Mutations in an antibody Fv against the circadian clock protein KaiB

Target, KaiB from Actinomycetes (possibly a single domain): MTADAQPRWHLTLYVSGASPNSAAALDTVRRLCDEELADQVELHVVDVLEQPTLVRDDILAIPTLIKSLPEPLRTLVGNLGDTARLRVGLDLPPAPDGPRRHAEAP

Starting Fv, with VH and VL each numbered sequentially: VH: EVQLVQSGAEVKKPGASVKVSCKASGYTSTDHIMHWVRQAPGQGLEWIGGILIYLDLTFYRRKFQGRVTMTADTSTSTVYMELSSLRSEDTAVYYCARASIDKPLVFEYWGQGTLVTVSS VL: DVQVTQSPSSLSASVGDRVTITCRSSQSVTEPNGYNPLSWYLHKPGKAPQLLIYEASNRASGVPDRFSGSGSGTDFTLTISSLQPEDFATYYCQQLANDDMTFGQGTKVEIK

A model of the two together, with the target as the first chain:
């Protein structure tokens, strides 16, 4: 049997409708997933107003991001609009080359 | 350099609608949140709402819910704000403001403002 | 609704003076993790607003170090350590609490 595949990232983001905090969290988390994790990530977005039965009882604030894979479990609340802080909170490897981010140009 | 250029002044009658444009240059508009803020004569700044262009997700201050619509045209790097059922108290300078890439709720770049006058 | 009140509403000061403006929110701005979504803007007549401070205490790019911010919870402060002629403007705090982005009513700073 072949060895284990690389760990997949499994993230769940709890948001509250179209609120400013939820929009900021979505923007930052989606960008991180697309730019850094690519096809190695599963991101599930749960809108607590539309899908209240999917909200775990231990979610105390919105937005909240949960990394369930790779271990260990991480739960992040608050400043989800700060990419650098988000990476640290998720135990991500050192940031990739900064100049490779989406460029501000026409 | 990031620049935000807004459409020109508008004069409208009560009950009409106005659509203000905000054209961005120096970055790709699909990657940011565009906010709208207004200032009525003699008043302070008032946040109206914003649009996350990447996901076409809008969020409006409760006061404007039902009267405001924000849209984006990524092919022209332009965001629009439409305010309907205009009243005299909607007379204001309307600003678009772009959040920084790293801080999407921080208004780093601002348009020059668009005066909308609502009068009989 | 969240109420945001700045003090004072206006002031007059001389070049070189230390100026302090306070921003008080009716609800806590500080999030459980210590994050402070509170910003300060400068606005001059006929010009667009300009970001000065974000996250309560971080200076925006290009902002002189005479500008500083502090505070947490419901009370925040902008300080101009040595007022300059170009600092004549109206200053606004802006906060996000309870999913509402609210500006203070503004503080007009007049230089004698």
């Amino acid at each position: 049997m072949t060895a284990d595949a690389q760990p997949r990232w499994h993230l769940t983001l709890y948001v509250s409708g179209a609120s400013p905090n939820s929009a900021a969290a979505l923007d930052t988390v989606r960008r991180l997933c697309d730019e850094e994790l690519a096809d190695q990530v599963e991101l599930h977005v749960v809108d607590v107003l539309e899908q209240p039965t999917l909200v775990r009882d231990d979610i105390l604030a919105i937005p909240t991001l949960i990394k369930s894979l790779p271990e260990p479990l991480r739960t992040l609340v608050g400043n989800l609009g700060d990419t650098a802080r988000l990476r640290v909170g998720l135990d991500l490897p050192p940031a990739p080359d900064g100049p490779r981010r989406h460029a501000e140009a026409p | 350099e990031v620049q935000l250029v807004q459409s020109g002044a508008e004069v409208k009658k009560p009950g009409a609608s106005v659509k203000v444009s905000c054209k961005a240059s120096g970055y790709t508009s699909t990657d940011h949140i565009m906010h709208w803020v207004r200032q009525a004569p003699g008043q302070g700044l008032e946040w109206i709402g914003g649009i996350l262009i990447y996901l076409d997700l809008t969020f409006y201050r409760r006061k404007f819910q039902g009267r405001v619509t924000m849209t984006a045209d990524t092919s022209t790097s332009t965001v629009y704000m439409e305010l309907s059922s205009l009243r005299s108290e909607d007379t204001a300078v309307y600003y678009c403001a772009r959040a920084s890439i790293d801080k999407p709720l921080v208004f780093e770049y601002w348009g020059q403002g668009t005066l909308v006058t609502v009068s009989s | 609704d969240v109420q945001v009140t700045q003090s004072p509403s206006s002031l007059s000061a001389s070049v070189g003076d230390r100026v302090t403006i306070t921003c008080r929110s009716s609800q806590s701005v500080t999030e459980p993790n210590g994050y402070n979504p509170l910003s300060w803007y400068l606005h001059k007549p006929g010009k667009a607003p300009q970001l000065l401070i974000y996250e309560a205490s971080n200076r925006a790019s290009g902002v002189p170090d005479r500008f500083s911010g502090s505070g947490s919870g419901t009370d925040f402060t902008l300080t101009i350590s040595s007022l300059q002629p170009e600092d004549f403007a109206t200053y606004y705090c802006q906060q996000l609490a309870n999913d509402d982005m609210t500006f203070g009513q503004g503080t007009k700073v007049e230089i004698k």

All structures and binding outcomes described here were predicted by computation, and none was measured.

1. VL N33S, in CDR-L1, left the ranking essentially unchanged, and the starting Fv remained the parent sequence. The asparagine had brushed KaiB Val77, Gly78, Asn79 and Arg85, whereas the shorter serine reached only Arg85. New contacts from VL Asp99 to KaiB Pro20 and Asn21 may have offset losses elsewhere.

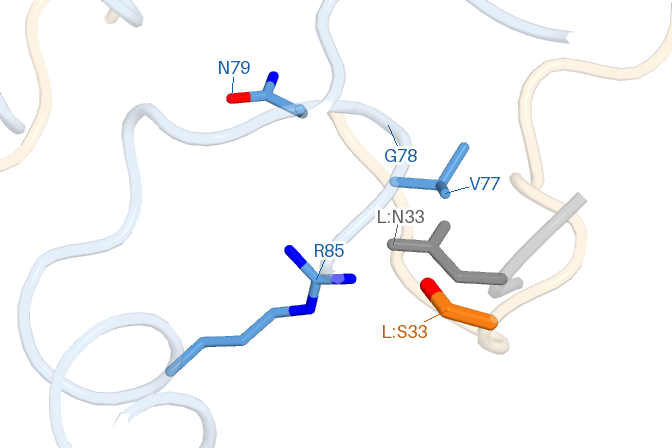
VL N33S near KaiB Val77, Gly78, Asn79 and Arg85, with the old side chain gray, the new one orange and target residues blue. Only one of the repeated predictions is pictured each time, with dashes for its possible hydrogen bonds; only those that persist from model to model count as bonds in the text.

2. VH D102N, in CDR-H3, was disfavored by the calculation. The aspartate had lightly touched KaiB Gly81, Asp82 and Thr83, and the mutant could not be placed reliably. Asparagine has nearly the same shape, which suggested that the negative charge mattered.

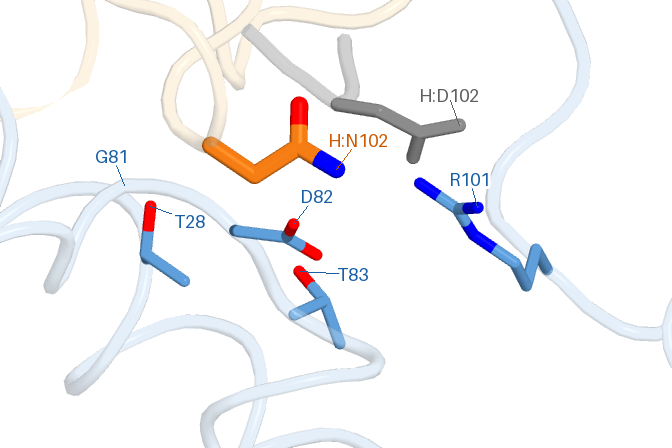
VH D102N laid onto the parent's pose, near KaiB Gly81, Asp82 and Thr83.

3. A predicted loss followed from VH K103R, in CDR-H3. The lysine had formed a salt bridge with KaiB Asp82. Arginine keeps the charge, so its broader tip may have fitted poorly, although no dependable model was available to confirm this.

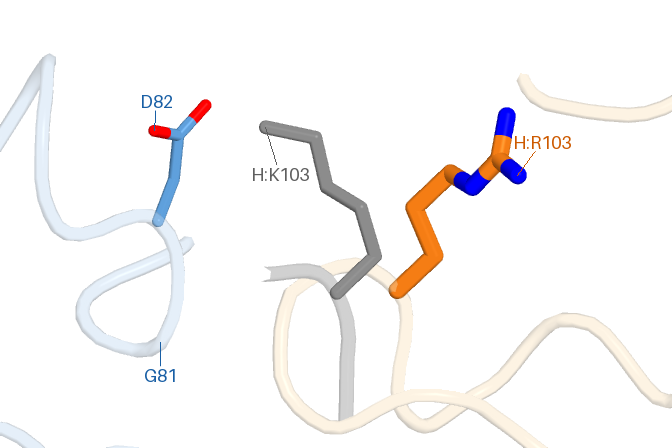
VH K103R beside KaiB Gly81 and Asp82.

4. VH D102Q ranked lower than the parent sequence. Glutamine put a longer, neutral side chain where aspartate had skimmed KaiB Gly81 to Thr83. Its placement was uncertain, but the result again pointed to a role for the charge.

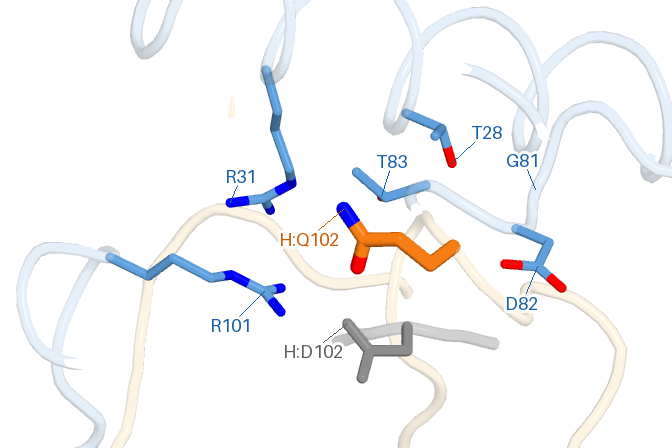
VH D102Q laid onto the parent's pose, near KaiB Arg31, Asp82 and Thr83.

5. The predicted effect of VH H32A, in CDR-H1, was neutral, and the mutation was not kept. Histidine and alanine both only grazed KaiB Arg31, so the ring apparently contributed little.

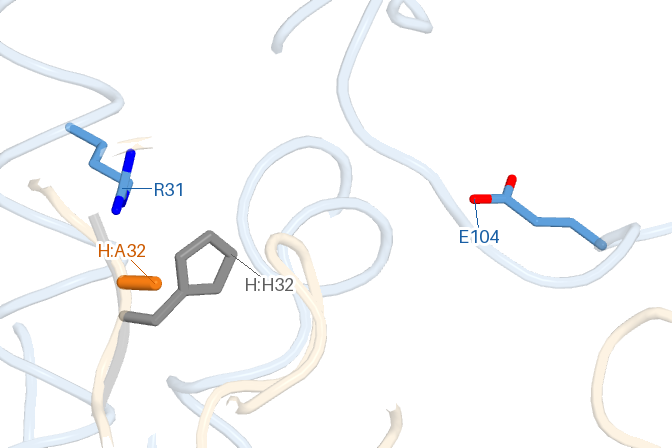
VH H32A with KaiB Arg31 and Glu104.

6. VL L96K, in CDR-L3, ranked about level with the parent sequence and was set aside. Leucine had rested against KaiB Pro20 and Asn21, while lysine met KaiB Leu60 and Val77 in a different binding orientation. The tie therefore did not show that the original site accepted a charge.

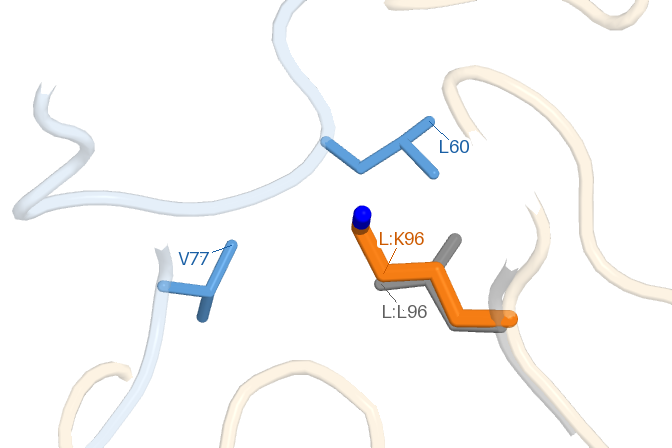
VL L96K near KaiB Leu60 and Val77, with the parent laid onto the new pose.

7. VH I101W, in CDR-H3, brought neither a predicted gain nor a loss, so isoleucine stayed. It had lacked a steady partner, whereas tryptophan lay against KaiB Pro99, and neighboring VH Asp102 gained a backbone hydrogen bond to KaiB Thr83. These added contacts did not translate into a higher rank.

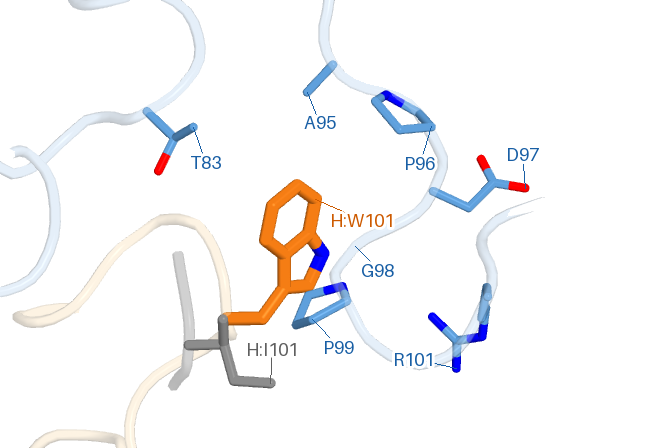
VH I101W with KaiB Thr83, Pro99 and Arg101.

8. The design carrying VH A99S was expected to be a weaker binder. This alanine at the base of CDR-H3 had no consistent contact with KaiB, and the mutant complex was poorly defined, so contacts did not explain the result. A polar hydroxyl may have disturbed the loop's support.

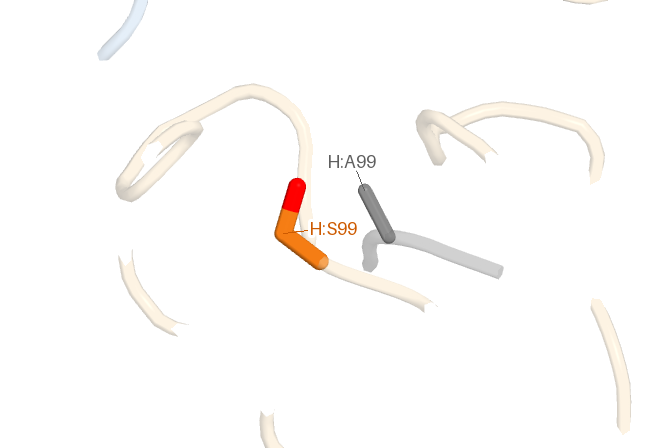
VH A99S, with no KaiB residue close enough to be drawn.

9. VH Y27V, in CDR-H1, made no appreciable difference to the ranking and was not retained. Neither residue engaged KaiB steadily, consistent with a position outside the working interface.

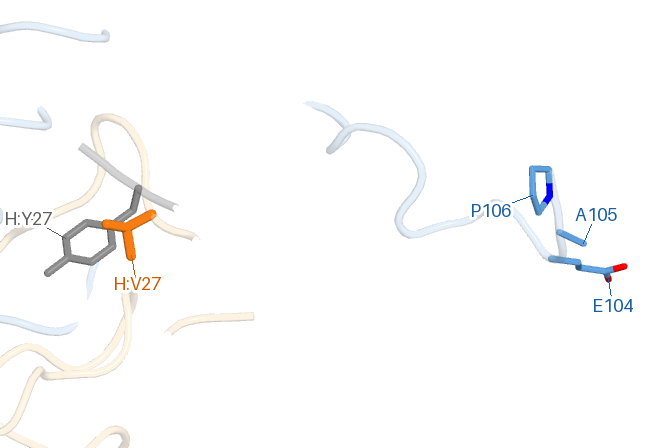
VH Y27V with KaiB Glu104, Ala105 and Pro106.

10. For VH L57I, in CDR-H2, the predicted effect was negative. Leucine had nestled against KaiB Ala18 and Ala23, and the mutant gave no trustworthy binding geometry. Isoleucine is similarly hydrophobic but branches closer to the backbone, so shape was the likelier cause.

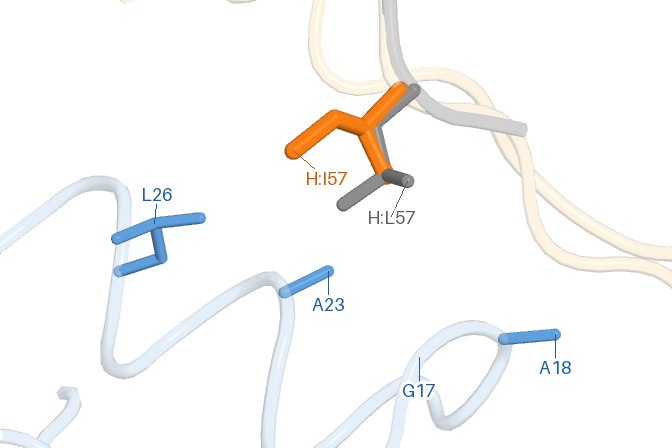
VH L57I near KaiB Ala18, Ala23 and Leu26.

11. VL E31D, in CDR-L1, was favored by the calculation and entered the parent sequence. Glutamate had lain against KaiB Gly78 and hydrogen-bonded to the backbone of KaiB Asn79, while the shorter aspartate only brushed both. VH Ile33 also lost its contact with KaiB Ala23, as did VL Tyr35 with KaiB Asn79. These thinner contacts did not account for the predicted gain.

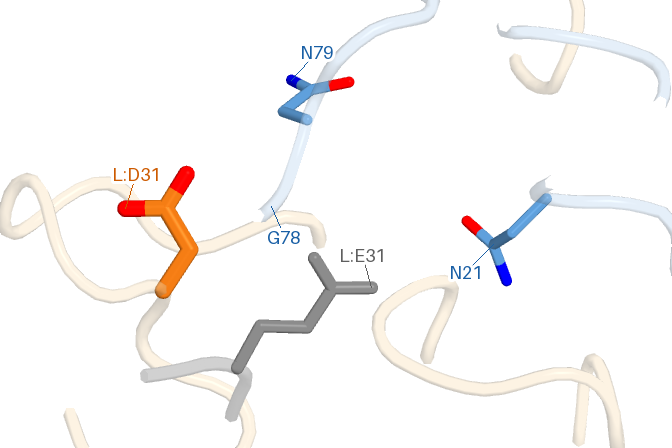
VL E31D beside KaiB Asn21, Gly78 and Asn79.

12. With VH E108W, in CDR-H3, the ranking held steady and the parent sequence stood. Glutamate had had no regular partner, whereas tryptophan reached KaiB Glu104 and Ala105 as the Fv shifted. Meanwhile VH Pro104 lost KaiB Gly81 and VH Leu105 lost KaiB Ala24, so the design seemed to trade some contacts for others.

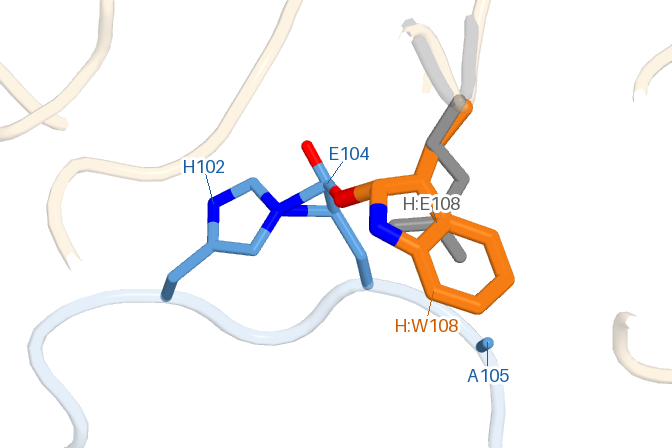
VH E108W near KaiB His102, Glu104 and Ala105, with the parent laid onto the new pose.

13. VH D102Y produced a large predicted loss. In the current parent sequence, the aspartate made a backbone-to-backbone hydrogen bond with KaiB Thr83 and a salt bridge with KaiB Arg100. The mutant could not be positioned with confidence. Loss of charge was common to asparagine, glutamine and tyrosine, and the bulky ring plausibly added a further penalty.

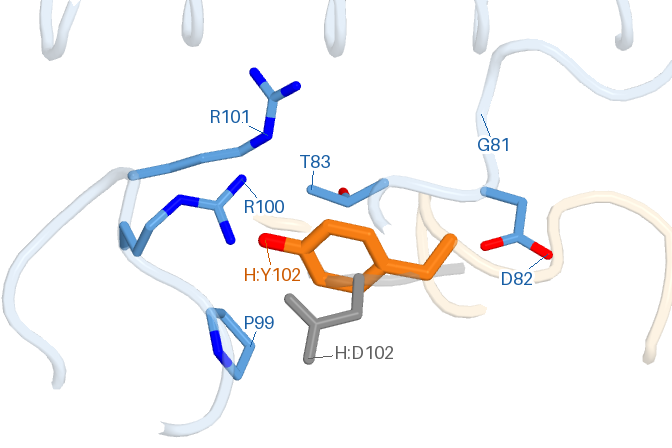
VH D102Y with KaiB Asp82, Thr83 and Arg100.

14. The calculation disfavored VL Y35R, in CDR-L1. The tyrosine had leaned on KaiB Arg85, and aromatic rings pair well with arginine's flat guanidinium group. A second positive charge may have been repelled there, though the mutant's structure was too uncertain to tell.

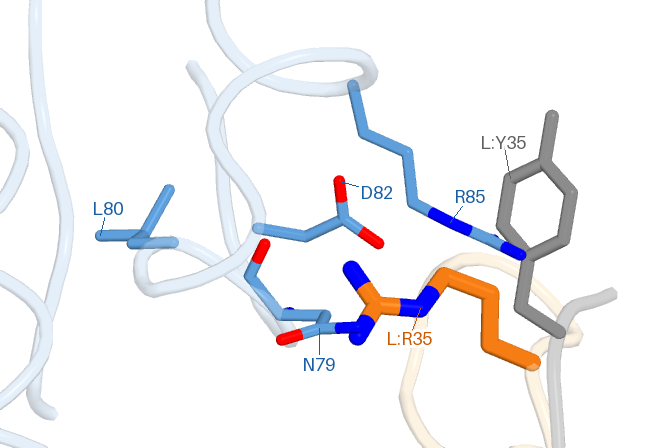
VL Y35R laid onto the parent's pose, near KaiB Asn79, Asp82 and Arg85.

15. VH I101R ranked far higher and was carried forward alongside VL E31D. The isoleucine had by now been in contact with KaiB His102. Arginine formed a salt bridge with KaiB Glu35 and lay against KaiB Arg31, despite their like charges. The Fv shifted, with VH Asp102 gaining a hydrogen bond to KaiB Thr83 and VH Pro104 meeting KaiB Thr28. Tryptophan had made no difference here in the earlier parent sequence, which suggested that reaching the acidic helix residue with a positive charge mattered more than size.

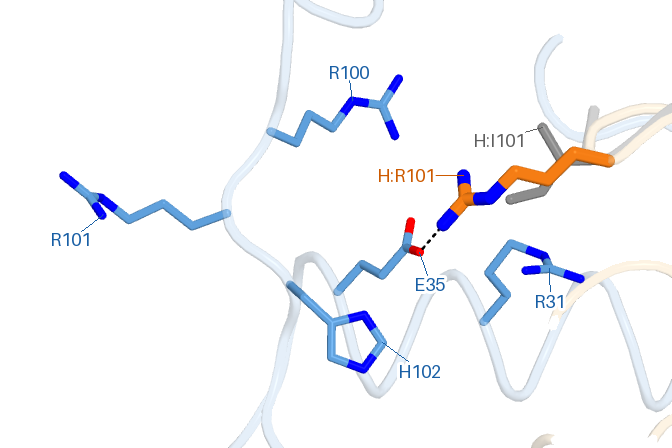
VH I101R with KaiB Arg31, Glu35 and His102.

16. VH L52I, in CDR-H2, gave a predicted gain and joined the parent sequence. Leucine had contacted only KaiB Asp27, whereas isoleucine also covered KaiB Ala23, one helical turn away. VH Thr30 gained a backbone hydrogen bond to KaiB Arg31 and VL Pro32 met KaiB Val77, although VH Leu57 and VH Pro104 each lost a contact. The swap disfavored at VH position 57 thus seemed to suit the helix surface here.

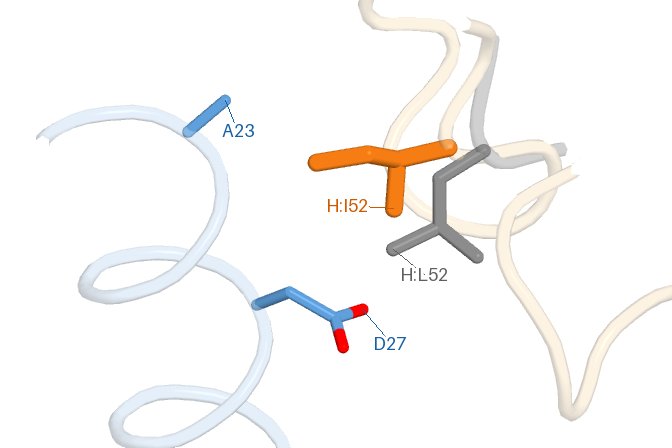
VH L52I beside KaiB Ala23 and Asp27.

17. VH I33N, in CDR-H1, was expected to give a weaker binder and was dropped. Asparagine replaced the isoleucine's packing against KaiB Asp27 with a hydrogen bond. Despite some new contacts elsewhere, backbone hydrogen bonds from VH Asp31 to KaiB Arg31 and from VH Asp102 to KaiB Thr83 disappeared, as did packing between VH Tyr54 and KaiB Arg30. One new polar bond, competing with water, probably could not repay those losses.

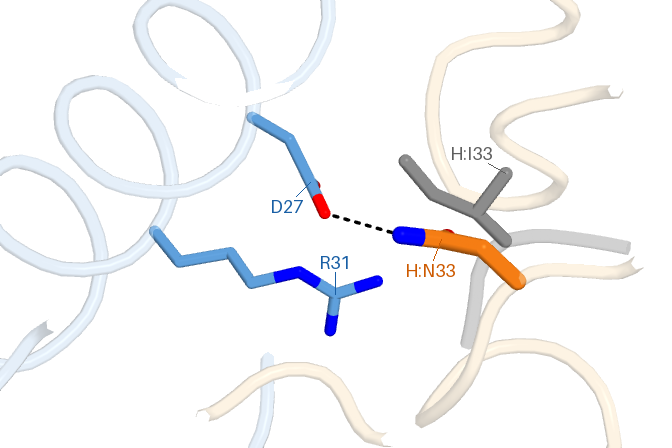
VH I33N beside KaiB Asp27 and Arg31.

The best design combined VL E31D, VH I101R and VH L52I, ranked far higher than the starting Fv and had a confidently predicted interface: VH: EVQLVQSGAEVKKPGASVKVSCKASGYTSTDHIMHWVRQAPGQGLEWIGGIIIYLDLTFYRRKFQGRVTMTADTSTSTVYMELSSLRSEDTAVYYCARASRDKPLVFEYWGQGTLVTVSS VL: DVQVTQSPSSLSASVGDRVTITCRSSQSVTDPNGYNPLSWYLHKPGKAPQLLIYEASNRASGVPDRFSGSGSGTDFTLTISSLQPEDFATYYCQQLANDDMTFGQGTKVEIK

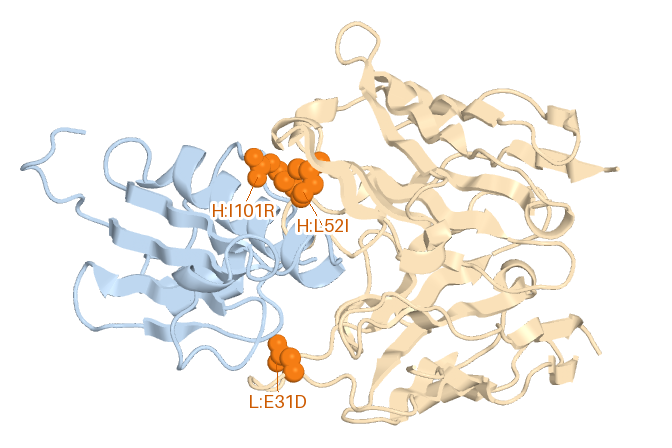
The final complex, with KaiB pale blue, the Fv pale orange and the side chains changed by VL E31D, VH I101R and VH L52I as orange spheres.

Overall, the predictions favored a closely fitted hydrophobic surface along the KaiB helix beginning at Pro20. In the final model, VH Trp47, Phe59, Pro104 and Leu105 covered its start, and VH Ile33, Ile52, Tyr54 and Leu55 continued toward KaiB Arg31. Branching appeared to matter, with isoleucine preferred at VH 52 and leucine at VH 57.

Around that surface, the calculations favored specific charges. CDR-H3 did best with arginine at VH 101 for KaiB Glu35, aspartate at VH 102 beside KaiB Thr83, and lysine at VH 103 for KaiB Asp82. In CDR-L1, the preference was for tyrosine at VL 35 and a short acid at VL 31, which in the final model bonded to the KaiB Asn79 backbone and formed a salt bridge with KaiB Arg85.

The predictions argued against neutralizing VH Asp102, especially with a bulky ring, against arginine at VH 103 or VL 35, and against polar replacements for VH Ile33 or VH Ala99. Tryptophans reaching toward the C-terminal end of the KaiB sequence offered no predicted gain.